# A helical minibinder on a nucleotidyltransferase surface

The starting design was a three-helix minibinder, modelled against a nucleotidyltransferase family protein from Mediterraneibacter glycyrrhizinilyticus.

Target sequence: MYRYNAAYKEINDVSLVRMKMAVEYIDRYDIIIIDLCYLMSDIKRKGAAMIVSGKNSPKVRKIYKERSEKAIEYARRQIEESPVAPYVSKLYLYGSCVREEQTYQSDVDLMLELKPTFDINRLRDEIILLKSRVNPGQLDMPEVDLKVVIGDEWKNEHTLYFENIKKEGRDIWQDK

Starting binder: QSPLETLKIMAENAPPGDVVAYAIDQIVYLLEKARETDDPEEARKYLQQARQIAKEFRRYLDSQ

Co-folded model of the target and the binder:
């Protein structure tokens, strides 16, 4: 609880700085900006309140699911439009999104399995670019964490990471 | 569904941390859109939407 409240205050302070920087660039809308600055001062004063995790209602579940589905669709489209697409064998969704337990702040967890024919020596930079492109920093979508493996030998690995994907991972490459 | 309607739903149904994160994200996004647009009427619409979110968020904070 104490560390959660401290981390929460740091996030709010960073967001306040970002807002003030954006507002200072827009000189012609002073009334609206003054209201926002006043409201952010109130948020800073009240941000020390303890925040307790709670269960999500069906209405909130729909909001979080639609938010993550937008990011999943965007990521799939970025992969389809990349030079990596001919080499895609599977695209696994795992983690909170596949379990339908995501919150507003949850990342989307993806693992891209490429065919063994993928030429890493020629196409390494395309993987680096793709990891960036699936996560464009849009505030209306969660962040996407894209991991990449070549071939299917990962299935022989017994790390917790790979075992979780074998247990719960869903291939979404062929979805629609 | 508008960001204002989403905020109202979350205020009644979501943990406070998610409500705060959503409200701040939407205000920042709308301010950035207003700064990026060249059309004054469109910029004004973004700023008015940000103001509406901020007013609803203040209402939420007052109720906490």
């Amino acid at each position: 609880m104490y560390r959660y409240n401290a981390a929460y205050k740091e996030i709010n302070d960073v967001s306040l700085v970002r807002m003030k920087m954006a507002v200072e660039y827009i000189d012609r809308y002073d009334i609206i900006i003054i209201d926002l600055c006043y409201l952010m001062s109130d948020i800073k004063r009240k941000g020390a309140a303890m925040i307790v995790s709670g269960k999500n209602s069906p209405k909130v579940r729909k909001i979080y699911k639609e938010r993550s589905e937008k990011a999943i669709e965007y990521a799939r489209r970025q992969i389809e439009e990349s030079p990596v697409a001919p080499y895609v064998s599977k695209l696994y969704l795992y983690g909170s999104c596949v379990r339908e337990e995501q919150t507003y702040q949850s990342d989307v967890d993806l693992m891209l399995e490429l065919k063994p024919t993928f030429d890493i020596n020629r196409l390494r930079d395309e993987i680096i670019l793709l990891k960036s492109r699936v996560n464009p920093g849009q505030l209306d979508m969660p962040e996407v964490d894209l991991k990449v493996v070549i071939g299917d030998e990962w299935k022989n690995e017994h790390t917790l990471y790979f075992e979780n994907i074998k247990k719960e991972g869903r291939d979404i490459w062929q979805d629609k | 569904q508008s960001p204002l309607e989403t905020l109202k739903i979350m205020a009644e149904n979501a943990p406070p941390g998610d409500v705060v994160a959503y409200a701040i994200d939407q205000i920042v996004y709308l301010l950035e859109k207003a700064r990026e647009t060249d059309d004054p009427e469109e910029a004004r619409k973004y700023l008015q939407q940000a103001r509406q979110i901020a007013k609803e968020f203040r209402r939420y904070l007052d109720s906490q």

The binder's first helix lay against target residues Ser57 to Tyr64. Its second ran past target Tyr104, Met19 and Leu139, and its third covered target Ile32, Leu39 and Ile43, with salt bridges alongside. All structures and outcomes here were computed predictions, and none was measured. Each variant was built on the best design so far, the template, and compared with it.

## The first loop and second helix

The first variant changed alanine 14 to tryptophan, valine 20 to phenylalanine, tyrosine 22 to tryptophan and leucine 31 to phenylalanine. The originals touched target Val60, Tyr8, Tyr104 and Val23, respectively. The result was a decline in predicted binding, with no reliable placement of the binder. The added bulk may have crowded the interface.

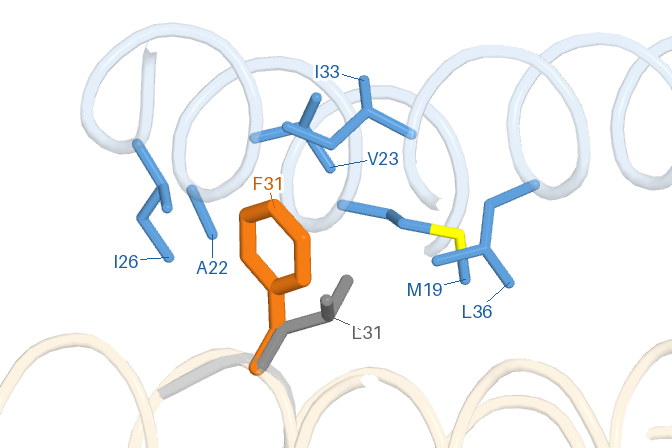
Leucine 31 to phenylalanine near target Val23 and Ile26, overlaid on the earlier pose, with the old side chain gray, the new one orange and target residues blue. In every panel, a dashed line is a polar contact in that particular model; the description keeps to bonds found in a majority of the models.

Next came alanine 14 to glutamine alone, in the loop resting on target Val60. The prediction called for weaker binding. Again no dependable pose emerged, suggesting little room there for a longer side chain.

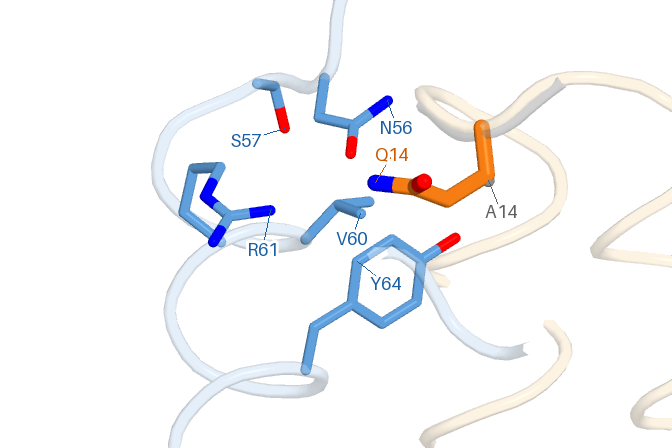
Alanine 14 to glutamine near target Ser57 and Val60, overlaid on the earlier pose.

Changing valine 28 to aspartate and leucine 31 to aspartate replaced side chains lying on target Met19 and Val23. Modelled affinity stayed about the same, and the template was kept. The binder shifted, leaving Asp28 without a consistent partner and Asp31 grazing target Tyr25. The original hydrophobic contacts may have contributed little in that design.

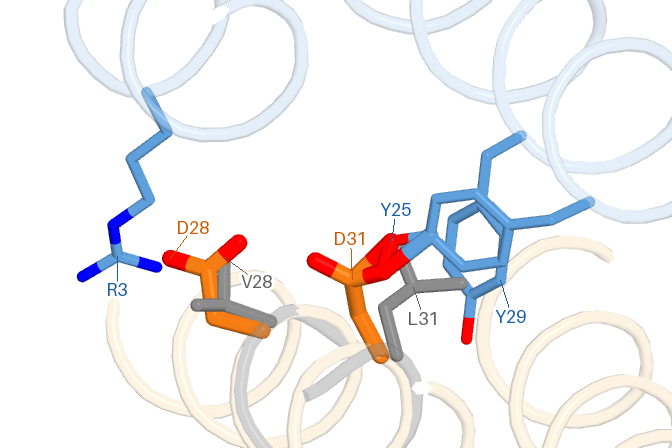
Valine 28 to aspartate and leucine 31 to aspartate near target Tyr25 and Tyr29, with the old binder overlaid on the new pose.

Another variant combined asparagine 13 to glutamate with glycine 17 to glutamine. Asn13 had hydrogen-bonded to target Ser57 and touched Val60, while Gly17 skimmed target Tyr8, Ile51 and Gln105. Predicted binding improved, and this became the template. Glu13 kept the Ser57 bond, Gln17 brushed target Gln105, and binder Asp18 lost its bond to Gln105. Later models paired Glu13 with target Lys59, a plausible benefit, though neither substitution was tested alone.

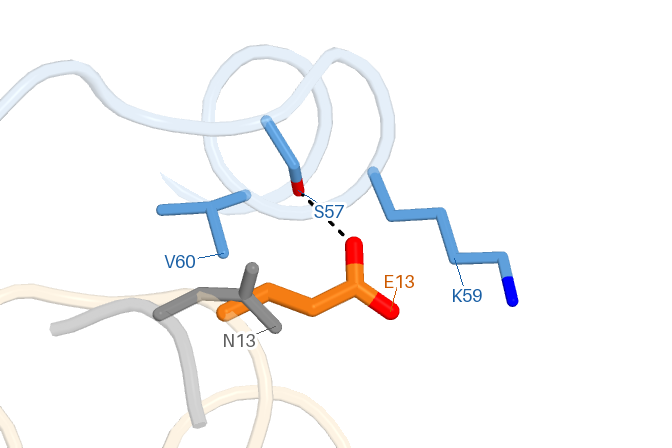
Asparagine 13 to glutamate beside target Ser57, Lys59 and Val60.

Valine 20 to alanine came with alanine 21 to arginine. In this template Val20 had no consistent partner, and Ala21 sat against target Tyr104 and Gln105. The computed verdict was reduced binding. The binder moved, with Ala20 grazing target Ile11 and Arg21 meeting target Glu10 and Tyr104. Arginine may have been too large for the alanine's niche.

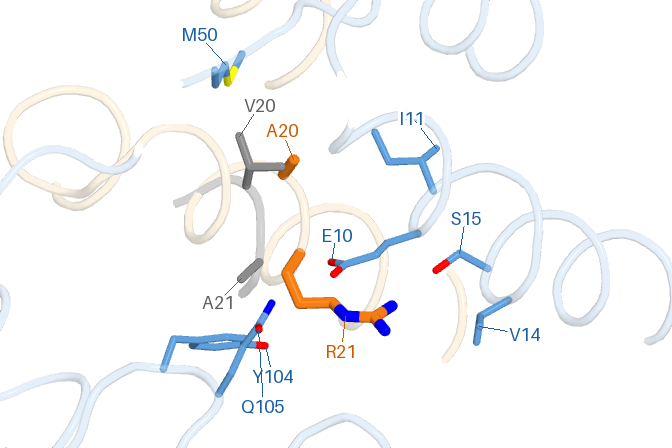
Valine 20 to alanine and alanine 21 to arginine near target Glu10, Ile11 and Tyr104.

The same unengaged position was then changed alone, valine 20 to isoleucine. This raised predicted affinity and was carried forward. Ile20 reached target Tyr8 and Met50, and binder Gln26 picked up target Leu139. One extra carbon apparently bridged a gap to a hydrophobic surface.

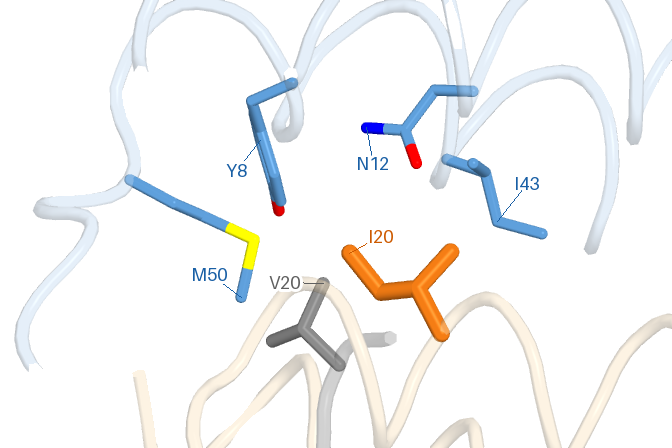
Valine 20 to isoleucine among target Tyr8, Ile43 and Met50.

Alanine 14 to glutamate revisited the contact with target Val60. Modelled binding fell sharply, and the binder had no reliable pose. As with glutamine, size was a likely problem, perhaps compounded by a charge against valine.

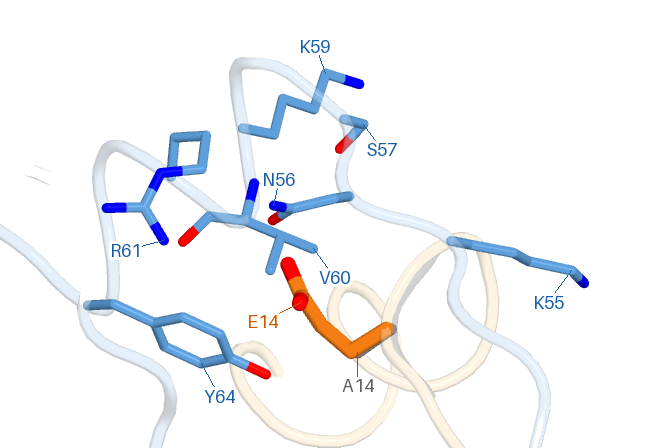
Alanine 14 to glutamate near target Lys59 and Val60, overlaid on the earlier pose.

## Around target Lys59, Tyr104 and Leu139

One variant made isoleucine 9 to methionine, glutamate 13 to leucine, aspartate 18 to glutamate and aspartate 25 to proline. On the target, Ile9 had touched Lys59 and Ile63, Glu13 had bonded to Ser57 and Lys59, Asp18 to Tyr64, and Asp25 to Arg18 and Tyr104. The prediction was much weaker binding, without a trustworthy pose. Lost polar partners and a proline within a helix were both plausible causes.

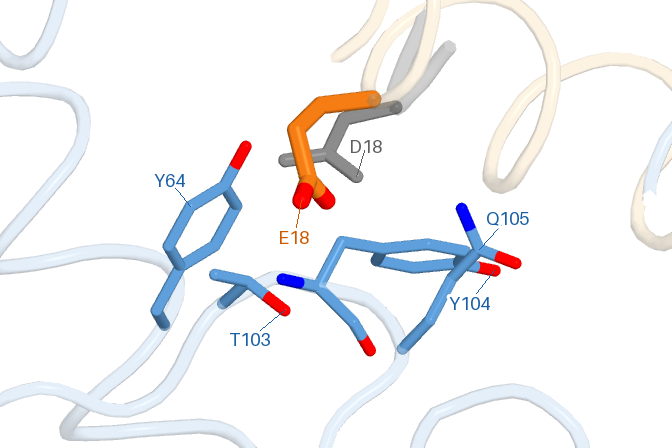
Aspartate 18 to glutamate near target Tyr64 and Tyr104, overlaid on the earlier pose.

Isoleucine 24 to valine and glutamine 26 to alanine trimmed one side chain touching target Ser15, Met19 and Ile43 and another touching target Leu139. Expected affinity rose, giving a new template. Val24 gave up Ile43 and Ala26 retained Leu139, while binder Pro3 gained target Leu139 and binder Pro15 gained target Lys55. The binder may have settled differently, but the contacts offered no clear explanation.

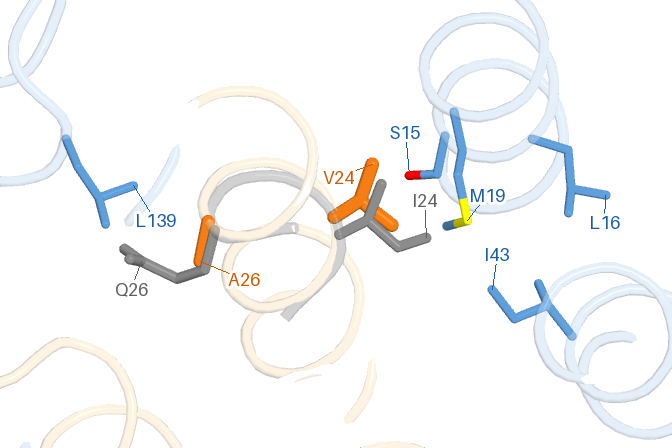
Isoleucine 24 to valine and glutamine 26 to alanine near target Ser15, Met19 and Leu139.

Then came glutamate 13 to aspartate with proline 15 to aspartate. Glu13 had bonded to target Ser57 and Lys59, and Pro15 rested on target Lys55. What followed was a steep decline in predicted binding, with no dependable placement. The shorter acid may have missed its partners, or the loop may have needed proline's rigidity.

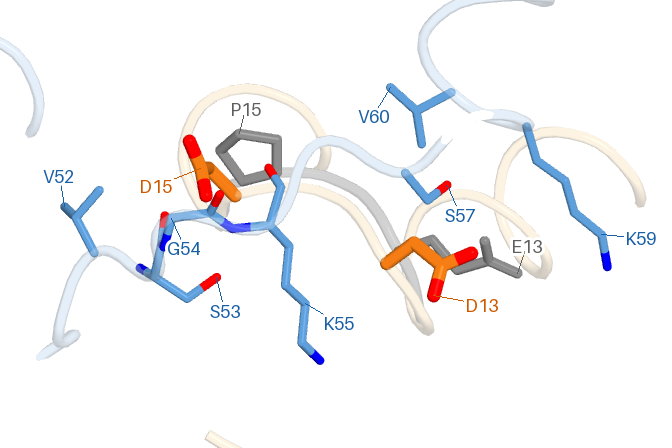
Glutamate 13 to aspartate and proline 15 to aspartate near target Lys55, Ser57 and Lys59, overlaid on the earlier pose.

## The second and third helices

The next variant made alanine 21 to valine, tyrosine 29 to aspartate, alanine 43 to proline and arginine 44 to leucine. Ala21 had touched target Tyr104 and Gln105, and binder Tyr29 had hydrogen-bonded to target Gln138 and leaned on Leu139. The other two lacked regular partners. The computed call was far poorer binding. Val21 kept its neighbours, Asp29 retained only Leu139, and Pro43 and Leu44 merely brushed the target. Losing the Gln138 bond or distorting the third helix could have been responsible.

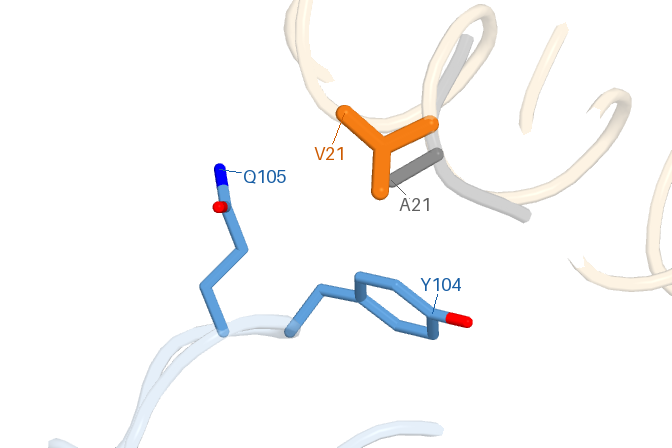
Alanine 21 to valine against target Tyr104 and Gln105.

Phenylalanine 57 to leucine altered only the ring covering target Leu39 and Ile43. Predicted affinity dropped steeply. Leu57 touched just Ile43, and a distant backbone hydrogen bond between binder Glu12 and target Lys55 disappeared. Hydrophobicity alone seemed insufficient, since the patch apparently needed a side chain broad enough to span both residues.

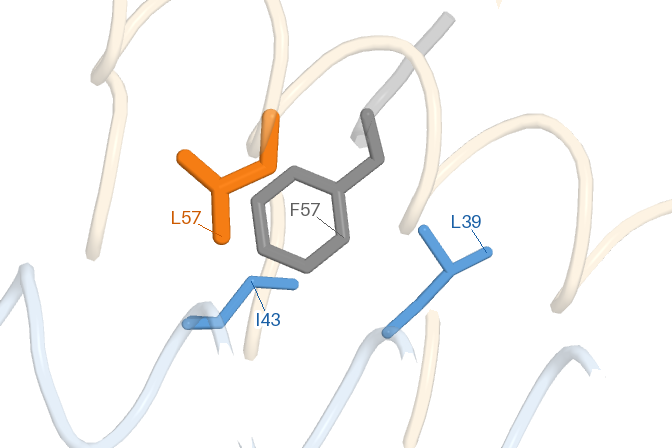
Phenylalanine 57 to leucine beside target Leu39 and Ile43.

Leucine 7 to methionine, at a position with no regular target contact, accompanied tyrosine 29 to serine, at the contact with target Gln138 and Leu139. Modelled binding declined. Met7 remained unengaged and Ser29 only grazed Leu139, while binder Ile20 lost target Met50. Like aspartate, serine was probably too short to replace tyrosine, although neither was tried alone.

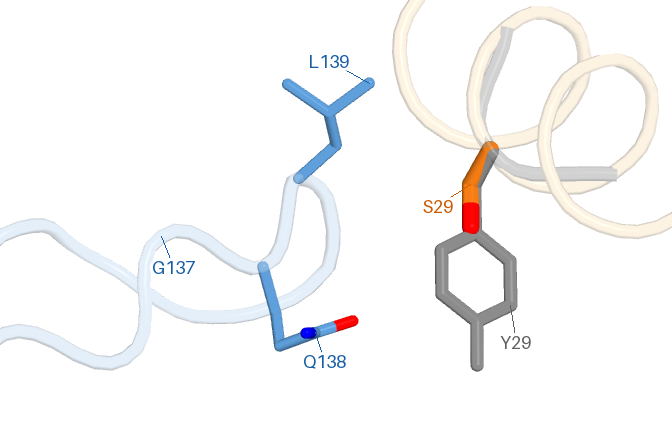
Tyrosine 29 to serine near target Gln138 and Leu139.

Another variant brought together glutamine 1 to methionine, methionine 10 to leucine, valine 24 to phenylalanine and glutamate 32 to glutamine. On the target, Gln1 had skimmed Ile63, Met10 touched Tyr64 and Tyr104, Val24 touched Ser15 and Met19, and Glu32 had no consistent partner. The prediction was stronger binding, and all four entered the template. Met1 now lay on target Ile63, Leu10 on target Val60 and Gln32 on target Tyr25. Phe24 spread across target Arg18, Met19, Leu36 and Ile43. Filling that largely hydrophobic hollow plausibly helped, but the credit belonged to the set.

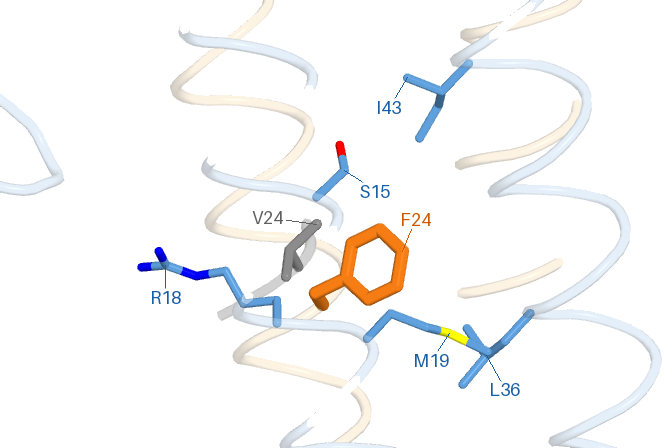
Valine 24 to phenylalanine among target Arg18, Met19, Leu36 and Ile43.

Glutamate 13 to tyrosine was combined with proline 16 to arginine, aspartate 25 to glutamate and phenylalanine 57 to tyrosine. On the target, Glu13 had bonded to Ser57 and Lys59, Pro16 touched Met50, Asp25 bonded to Arg18 and Tyr104, and Phe57 covered Leu39 and Ile43. Expected affinity fell a long way. The binder shifted, both salt bridges vanished, Arg16 found no lasting partner, and Tyr57 moved onto target Leu36 and Leu39. The lost charge pairs may have helped hold the binder in register.

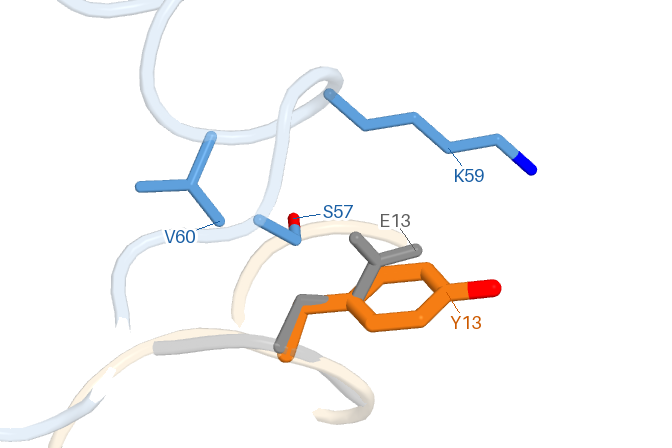
Glutamate 13 to tyrosine near target Ser57 and Lys59, with the old binder overlaid on the new pose.

Phenylalanine 57 to leucine returned alongside arginine 58 to glutamine. Phe57 had covered target Leu39 and Ile43, while Arg58 touched Leu39 and formed a salt bridge with target Asp42. This gave a large decline in predicted binding. The pose moved, Gln58 hydrogen-bonded to Asp42, and both new residues touched Ile43 but missed Leu39. Since leucine had been costly alone, the glutamine's share was unclear.

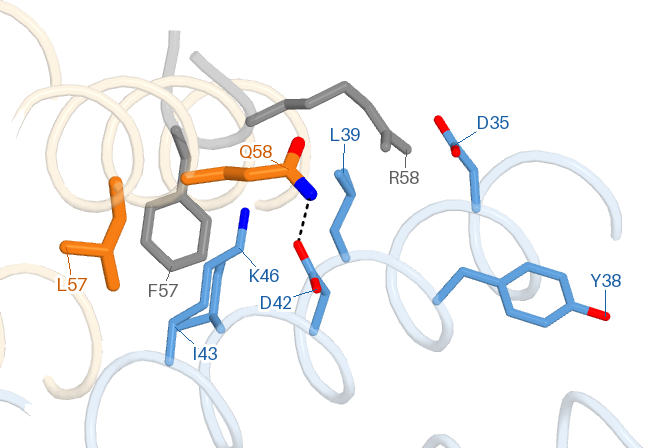
Phenylalanine 57 to leucine and arginine 58 to glutamine near target Leu39, Asp42 and Ile43.

## The whole interface

The best design carried Met1, Leu10, Glu13, Gln17, Ile20, Phe24, Ala26 and Gln32 in place of the starting residues. Its predicted binding was far better than the starting design's, and its interface was modelled with confidence.

Final binder: MSPLETLKILAEEAPPQDVIAYAFDAIVYLLQKARETDDPEEARKYLQQARQIAKEFRRYLDSQ

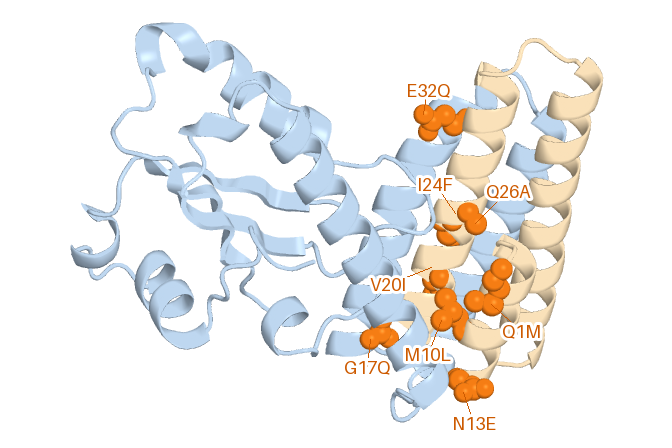
The final complex, with the target pale blue, the binder pale orange and side chains that differ from the start as orange spheres.

The predictions favored hydrophobic coverage of the target around Met19, Leu36, Leu39, Ile43 and Met50. Single substitutions supported isoleucine at binder position 20, phenylalanine at 57 and a small alanine at 14, against target Val60. Phenylalanine at 24 appeared to suit the same hydrophobic surface, on evidence from a combined change.

Around that core, the favored design paired binder Glu13 with target Ser57 and Lys59, Asp18 with target Tyr64, Asp25 with target Arg18 and Tyr104, Tyr29 with target Gln138, and Arg58 with target Asp42. The predictions argued against enlarging binder position 14 or shrinking 57. More tentatively, they disfavored shortening 29, enlarging 21, disturbing the salt bridges or placing proline within a helix.